Researcher: The target is a CpXC domain-containing protein from Cryptobacteroides.

Target sequence: MGGQKEKVSCRSCGKTTELEYASSVNVALNPELKQQVRSGSLFLWTCPECGSANLLNLPFLYHDPGEKLMILLSPSPVRSEDLPEGYTGRQVRSVGELVEKINIFDSGLDDIVIEMCKYVTCHELGKDVRLKFFKLGGADSEMTFTYPEDGQMQMVEVGFKVYEDCAGIVNRNPAMRQAATGLSEINQDWLSRFFA

Starting nanobody, numbered sequentially: DVQLVESGGGLVQAGGSLGLSCAASGTIQLLASMGWYRQAPGKQREMVATSRSVLKNKYADSAKGRFTISRDNAKNTVYLQMNSLKPEDTAVYYCNYVFLGSNLPFEDYWGQGTQVTVSS

Here is the predicted structure of the unmutated complex.
Amino acid sequence: MGGQKEKVSCRSCGKTTELEYASSVNVALNPELKQQVRSGSLFLWTCPECGSANLLNLPFLYHDPGEKLMILLSPSPVRSEDLPEGYTGRQVRSVGELVEKINIFDSGLDDIVIEMCKYVTCHELGKDVRLKFFKLGGADSEMTFTYPEDGQMQMVEVGFKVYEDCAGIVNRNPAMRQAATGLSEINQDWLSRFFA
Amino acid sequence: DVQLVESGGGLVQAGGSLGLSCAASGTIQLLASMGWYRQAPGKQREMVATSRSVLKNKYADSAKGRFTISRDNAKNTVYLQMNSLKPEDTAVYYCNYVFLGSNLPFEDYWGQGTQVTVSS
Repeated sequence: MGGQKEKVSCRSCGKTTELEYASSVNVALNPELKQQVRSGSLFLWTCPECGSANLLNLPFLYHDPGEKLMILLSPSPVRSEDLPEGYTGRQVRSVGELVEKINIFDSGLDDIVIEMCKYVTCHELGKDVRLKFFKLGGADSEMTFTYPEDGQMQMVEVGFKVYEDCAGIVNRNPAMRQAATGLSEINQDWLSRFFA
Repeated sequence: DVQLVESGGGLVQAGGSLGLSCAASGTIQLLASMGWYRQAPGKQREMVATSRSVLKNKYADSAKGRFTISRDNAKNTVYLQMNSLKPEDTAVYYCNYVFLGSNLPFEDYWGQGTQVTVSS
């Protein structure tokens, strides 16, 4: 676990505090921290003056050597960097996106294919919403996606046949995987670059 | 290109039933949705029913309980069973076929339409 010291300001009372925060986690070395990443609790701090909860807005590296996976959480995109041999690299801009990627990769799924599934599902919903992958589960191997609507979190279930069909489309378009080098930001905007 | 062949339109008395079918030519495309729209004179084209590849079938409020969409994927054919027909169902009915194939934008094809006339 990497430790850093940074000055942060409480969003409620404005007090500046020097905070020691974890700038990286290796889940093979610290497996107990993986749940704190997945719950988002690793990124919360409590102001010692007023007691308000605050969210860290600092870069964070998630490293899973067992899956050969590195995910950089950064509010601003960074240039691609070389990765260790055989590694998948990603960058995301929010804790929510980080958790989504972890869920996808822990399910043994390809996040490029998941973005294709989102594209098809949004089209059929007829809605301009941001879908997030929540889980793959159940006896029927259904994927669950979530999206906010009217202040409520909605869920939609998508059969695994859709994933397989989308995987076929991705496999027939090798330029997509060829573009996913280094710390790639794989999302709907990225996917749209291949439509024209 | 995909071509759509609609059939089953015609004249029917109010309270009657009519079945429409639409066959899509060519190879089955991935992630296809097939549906029926209608356009009455002087009105906008409106969705009637859609058989979707990801989500459940969708019906317009005016069609719920009276119309049933079904499809035969082996024949690339979509059907619309219309029961308890009313004069306001009089329109040209169009088949619609939407798919996502190797060309990533969705492709959207329409039939030429079939007239349904419901007399009082």

Modeller: The structures and binding effects here may be plausible, but all are computed and none is measured.

Researcher: Is S33Q+L104A harmful or helpful?

Modeller: Harmful, according to the predictions. In CDR1, S33 hydrogen-bonds to target E124, whereas the longer glutamine rests against E124 and bonds to target H123 instead. In CDR3, L104 lies against target M116 and F195, while alanine only grazes F194 and F195. Binder L30 gains contact with target D165, but hydrogen bonds from binder S53 to E124 and binder S102 to target R172 disappear. Either edit could be responsible, and the starting design remains the current lead.

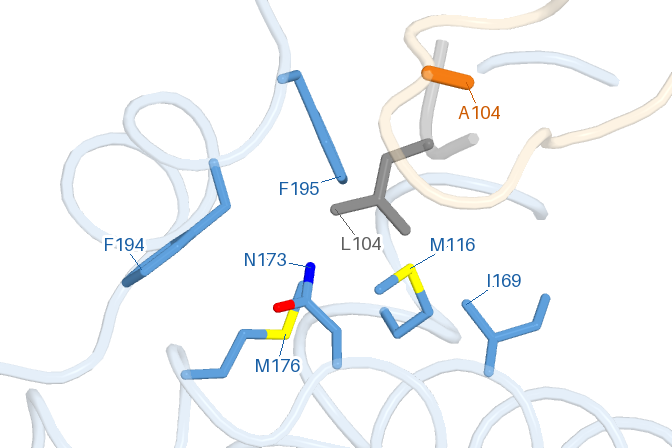
L104A, with the old side chain in gray, the new one in orange and target residues, including M116, F194 and F195, in blue. The close-ups each come from a single predicted structure, whose polar contacts are dashed; the text goes by what most predictions agree on, which may be fewer bonds.

Researcher: Is F99Y something I'd regret ordering, binding-wise?

Modeller: Probably; predicted binding gets worse. The edit adds a hydroxyl to a CDR3 ring that has no steady contact with the target in either form. The bond from binder S102 to target R172 is lost, but the contacts at position 99 don't explain the result.

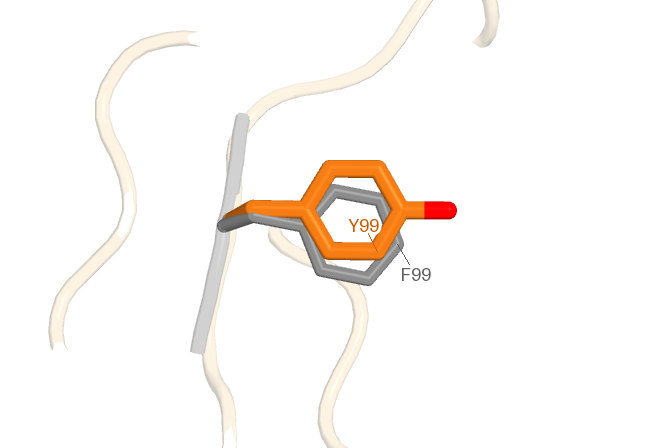
F99Y, with no target residue close enough to be drawn.

Researcher: If we make F106V, do we lose affinity?

Modeller: Yes, predicted affinity falls sharply. F106, in CDR3, sits against Y119, V120 and H123 on a target helix, and with valine there is no reliable model of the complex. Valine is still hydrophobic, so I infer that this patch also needs the reach and broad face of the ring.

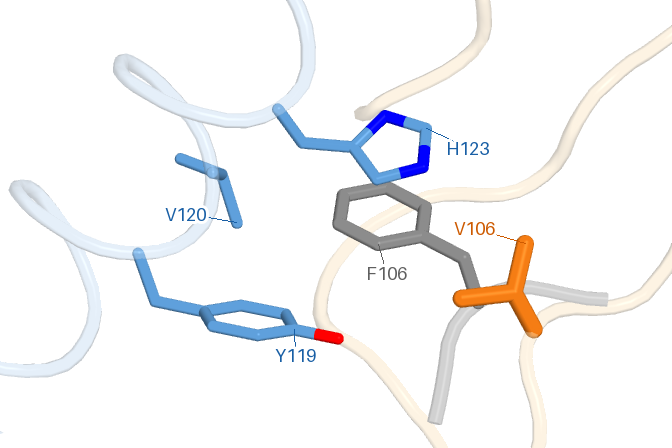
F106V beside target Y119, V120 and H123.

Researcher: Does L100W harm or help?

Modeller: It is predicted to do a lot of harm. L100, also in CDR3, nestles against target Y119 and I169. The tryptophan mutant has no trustworthy docked position, so its contacts can't be read. A large, rigid indole may simply not fit the space that leucine occupies.

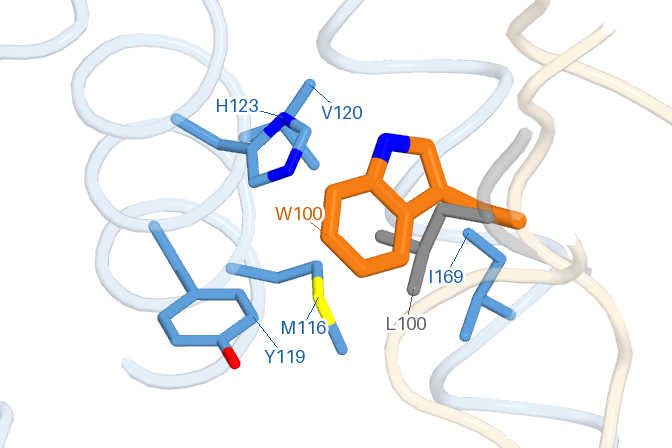
L100W among target M116, Y119, V120, H123 and I169.

Researcher: Would I regret ordering R52L+L104I?

Modeller: Probably; modelled binding is weaker. R52, in CDR2, touches target E124 and hydrogen-bonds to its backbone. Leucine keeps the touch but has no side-chain donor for the bond. I104 retains target M116 and F195, adds Y119 and M176, and forms a backbone bond with A196. Elsewhere, binder K58 bonds to the E124 backbone and L30 meets target D165, while S102 lets go of target R172. Losing the arginine may outweigh the added contacts, but the two edits can't be separated.

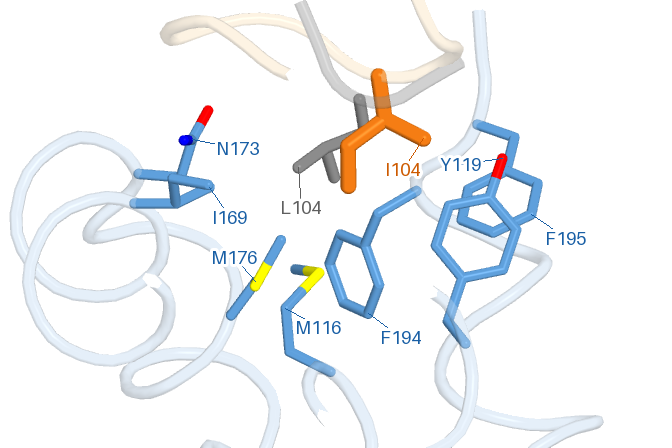
L104I near target M116, Y119, M176 and F195.

Researcher: Do we lose affinity with S53Y?

Modeller: Yes, computed affinity drops. S53, in CDR2, bonds to target E124 through both its backbone and its hydroxyl. Tyrosine keeps only the backbone bond there, reaching over to touch target V162 and bond to D165. Binder L31 loses target V120 and V162, and the S102 bond to target R172 goes too. The ring seems to intrude on L31 while giving up a short, well-placed hydrogen bond.

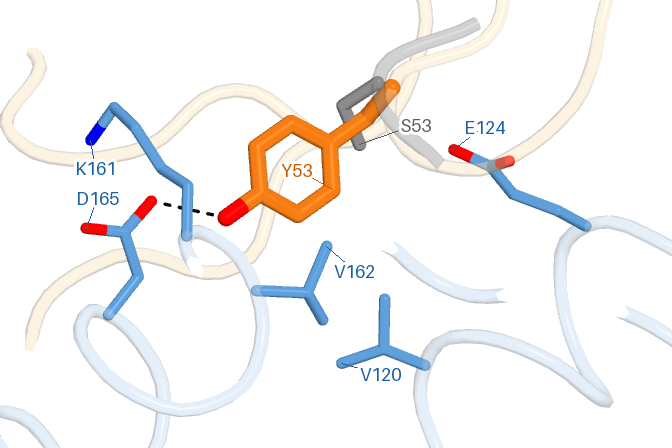
S53Y with target E124, V162 and D165.

Researcher: Is L104D+P105Y helpful or harmful?

Modeller: Very harmful, the predictions suggest. In the current lead, L104 covers target M116 and F195, and its CDR3 neighbour P105 just brushes Y119 and F195. The mutant yields no dependable complex. A carboxylate is costly to bury against nonpolar residues, and removing proline could reshape the loop, so either or both may be at fault.

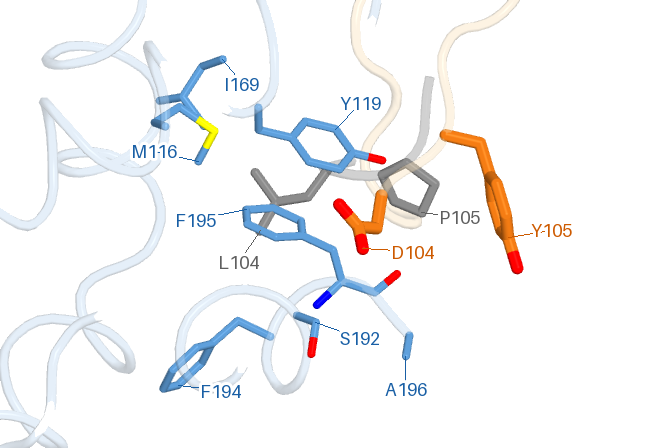
L104D+P105Y near target M116, Y119, F195 and A196.

Researcher: And F106A, would I regret that order?

Modeller: Very likely; binding is predicted to be far worse. Alanine leaves only a methyl where the ring meets target Y119, V120 and H123, and no convincing bound arrangement emerges. As with valine, the likely problem is too little side chain to cover the patch.

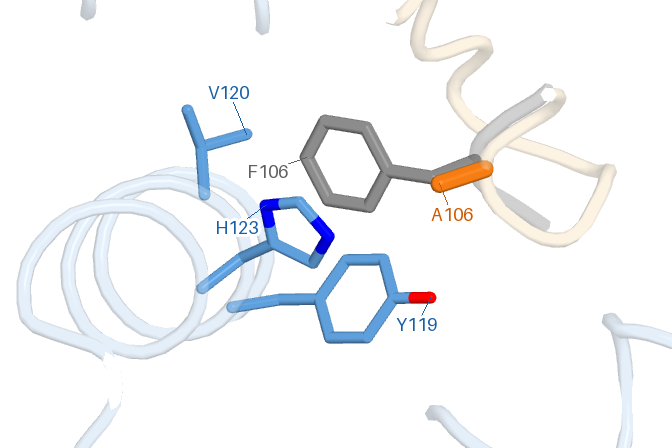
F106A laid onto the earlier design's pose, beside target Y119, V120 and H123.

Researcher: If we make L30P, does affinity suffer?

Modeller: No, we gain predicted affinity. L30, in CDR1, touches target I169, whereas proline lies against D165, a turn away on the same helix. Binder L31 shifts too, gaining target C166 and losing V162. That is more an exchange of contacts than an increase, so the benefit may come from proline restricting the backbone to a shape that suits the helix. This mutant becomes the current lead.

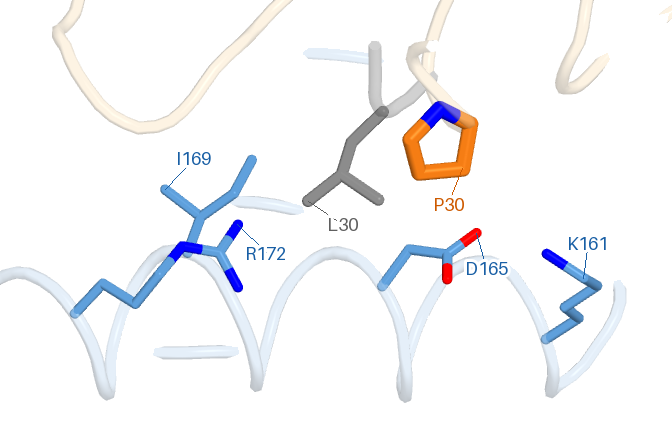
L30P near target K161, D165, I169 and R172.

Researcher: Is F106N harmful or helpful?

Modeller: Strongly harmful in the prediction. The ring's contacts with target Y119, V120 and H123 give way to a complex too uncertain to interpret. Asparagine is both shorter and polar, and presumably can't replace that broad nonpolar surface.

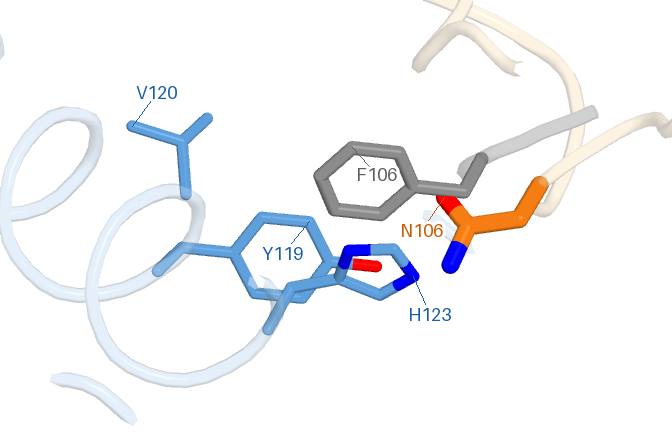
F106N beside target Y119, V120 and H123.

Researcher: Is S53T+V54F an order I'd regret?

Modeller: Probably; binding is expected to weaken. Threonine preserves the backbone and side-chain bonds to target E124. F54, next to it in CDR2, touches the same target residues as valine, T121, E124, V158 and V162, and keeps its backbone bond to E124. Binder L31 loses target C166. The extra bulk finds no new partners and may cause crowding, though the contacts don't say which edit matters.

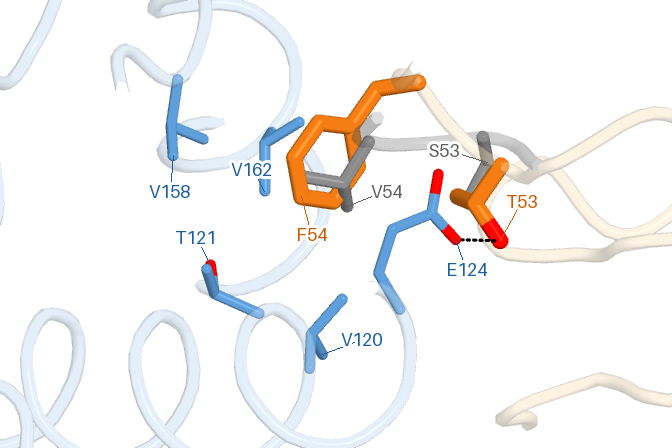
S53T+V54F among target T121, E124, V158 and V162.

Researcher: Does K58W cost us affinity?

Modeller: Yes, in the prediction it does. K58, in CDR2, only skims target L125, and tryptophan finds no lasting contact. The other changes are over in CDR3, where L100 takes over target M116 from L104, and S102 loses a backbone bond to target N173. The local contacts offer no clear explanation.

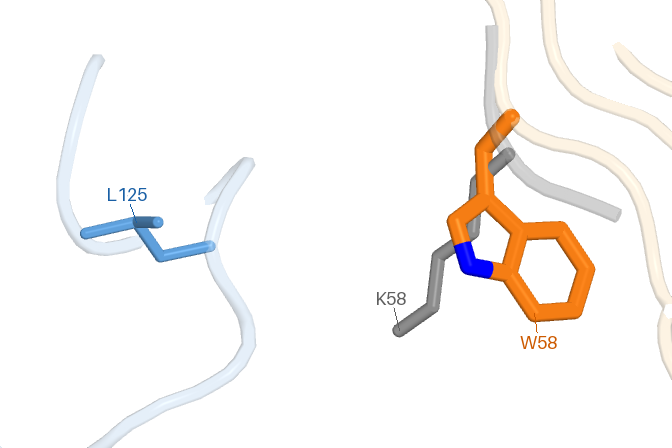
K58W beside target L125.

Researcher: Does L55V help or harm?

Modeller: It harms predicted binding. Both residues at this CDR2 position touch target E124 and L125 and make a backbone bond to E124. However, nearby binder S53 loses its side-chain bond to E124. Valine branches closer to the backbone than leucine, which may nudge the loop out of alignment with that glutamate.

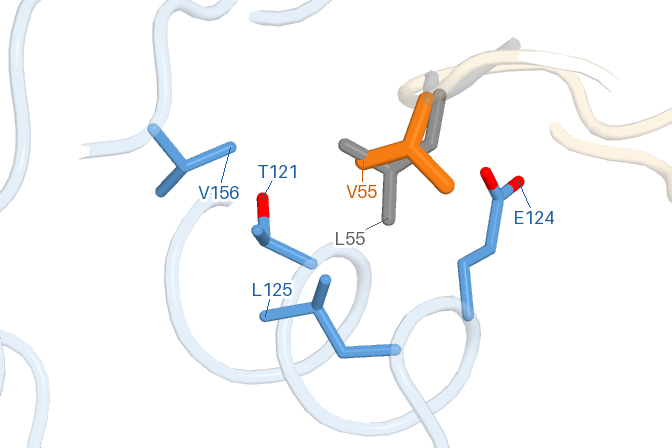
L55V with target T121, E124, L125 and V156.

Researcher: Would I regret ordering Q29K+P105R?

Modeller: No, it improves predicted binding, and the mutant becomes the current lead. Position 29, in CDR1, has no steady target contact before or after. P105 merely grazes target Y119, but arginine lies along F195 and bonds to the backbone of A196, at the end of the target sequence. Binder N103 also meets A196 and forms a backbone bond with it. Binder L31 regains target V162 while losing V120 and C166, and S102 gives up its bond to target R172, so that bond looks dispensable. Arginine's long stem and polar tip suit an aromatic ring beside an exposed backbone, though neither edit is tested alone.

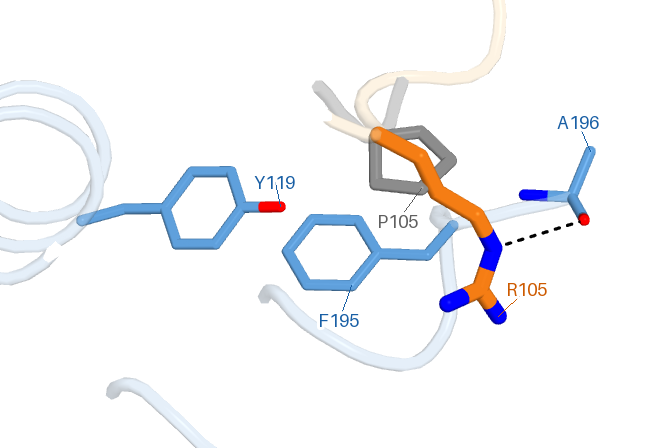
P105R with target Y119, F195 and A196.

Researcher: If we make S102R, do we lose affinity?

Modeller: No, predicted affinity stays about the same. Serine and arginine at this CDR3 position both make only glancing contact with target N173. The added length and charge apparently find no partner, and the current lead keeps its serine.

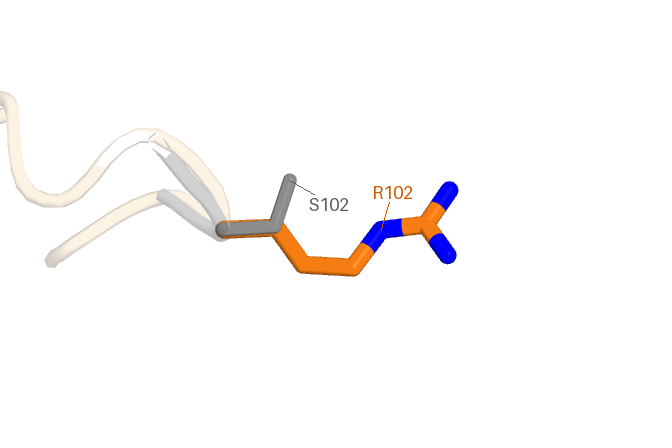
S102R, with no target residue near enough to be shown.

Researcher: Is L31F+F106L harmful or helpful?

Modeller: Harmful, going by the predictions. L31, in CDR1, touches target V162 and D165, and phenylalanine extends that to V120, C166 and I169. L106 still reaches target Y119, V120 and H123 and adds a backbone bond to Y119. Binder V98 gains target H123, L100 replaces L104 against target M116, and P30 loses target D165. Leucine seems long enough to hold the pose where the shorter replacements don't, but this mutant alone can't show which edit carries the cost.

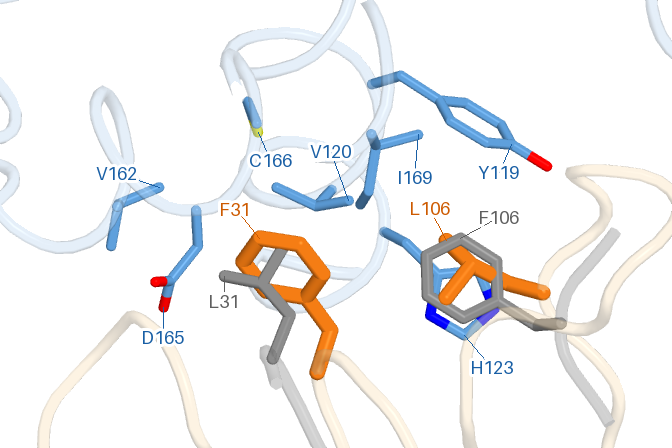
L31F+F106L among target Y119, V120, H123, V162, D165, C166 and I169.

Researcher: Is L31F by itself something I'd regret ordering?

Modeller: No, predicted binding improves, making this the current lead. The ring again keeps target V162 and D165 and adds V120, C166 and I169, while binder P30 loses D165. It appears to fill a largely nonpolar groove between two target helices that leucine only partly covers. The previous mutant differs only by F106L, so that edit accounts for its decline. Leucine touches the same residues there, but presumably fits them less well than a flat ring.

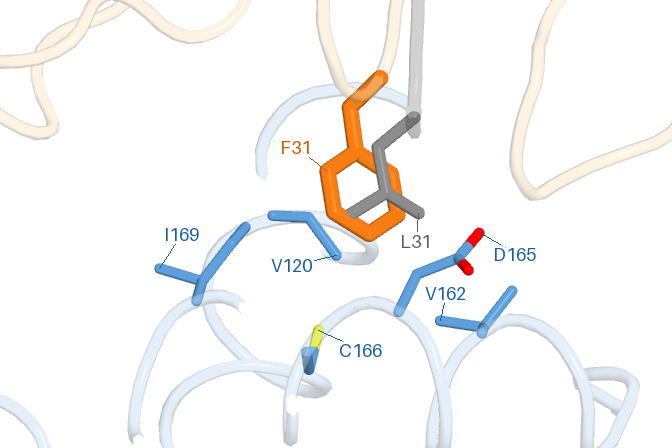
L31F against target V120, V162, D165, C166 and I169.

Researcher: Do we lose affinity with L104V+R105D?

Modeller: Yes, modelled affinity falls. Valine keeps leucine's contact with target F195 and backbone bond to Y119, and adds M116. Aspartate loses arginine's hold on F195 and its bond to the A196 backbone, only brushing those residues and Y119. Being short and lacking a side-chain donor, it is the likelier cause, although valine may contribute. The current lead stands.

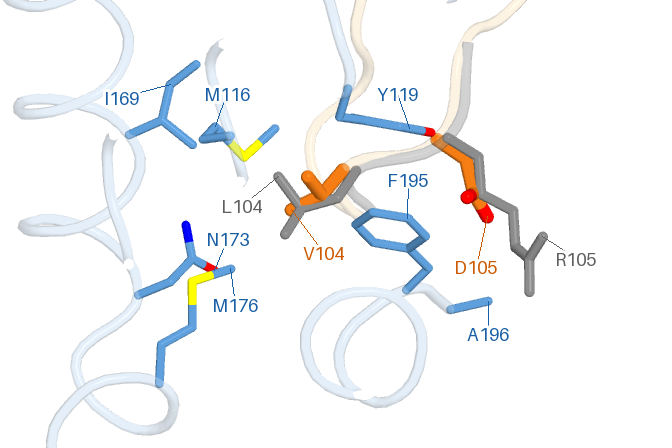
L104V+R105D near target M116, Y119, F195 and A196.

Researcher: Which design is best overall?

Modeller: The one carrying Q29K+L30P+L31F+P105R. It is predicted to bind far better than the start, with a confidently modelled interface.

Final sequence: DVQLVESGGGLVQAGGSLGLSCAASGTIKPFASMGWYRQAPGKQREMVATSRSVLKNKYADSAKGRFTISRDNAKNTVYLQMNSLKPEDTAVYYCNYVFLGSNLRFEDYWGQGTQVTVSS

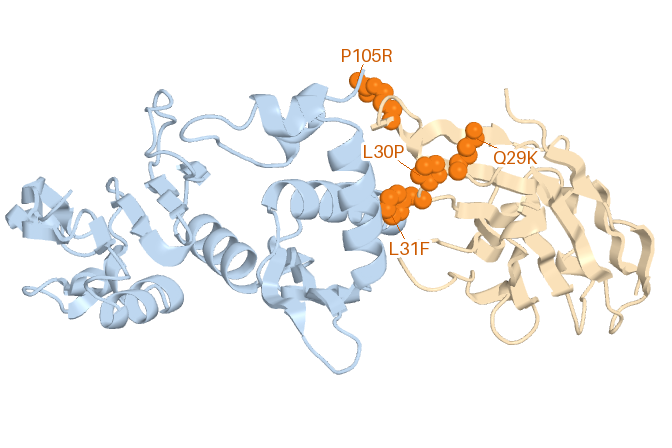
The whole final complex, with the target in pale blue, the binder in pale orange and side chains that differ from the start as orange spheres.

Researcher: What does this target want from a binder?

Modeller: The predictions favor phenylalanines on its helical face: binder F106 against target Y119, V120 and H123, and binder F31 in the groove from V120 to I169, with proline before it at 30. They also favor hydrogen bonds around target E124, from binder S33, R52 and S53 and the backbone of 53 to 55, with V54 and L55 supplying nonpolar contact. At target F195 and A196, they favor binder N103, L104 and R105, combining nonpolar cover with bonds to the backbone. The support for R105 comes only from paired edits, and K29 has no evident role.

They disfavor smaller or polar residues at binder position 106 and tryptophan at 100 most clearly, followed by tyrosine at 53 and valine at 55. Aspartate at 104 or 105 is suspect, though only seen in pairs, and F99 and K58 are best left alone despite having little or no contact. Above all, the predictions favor side chains shaped to their patch of the target, since extra contacts alone don't ensure a gain.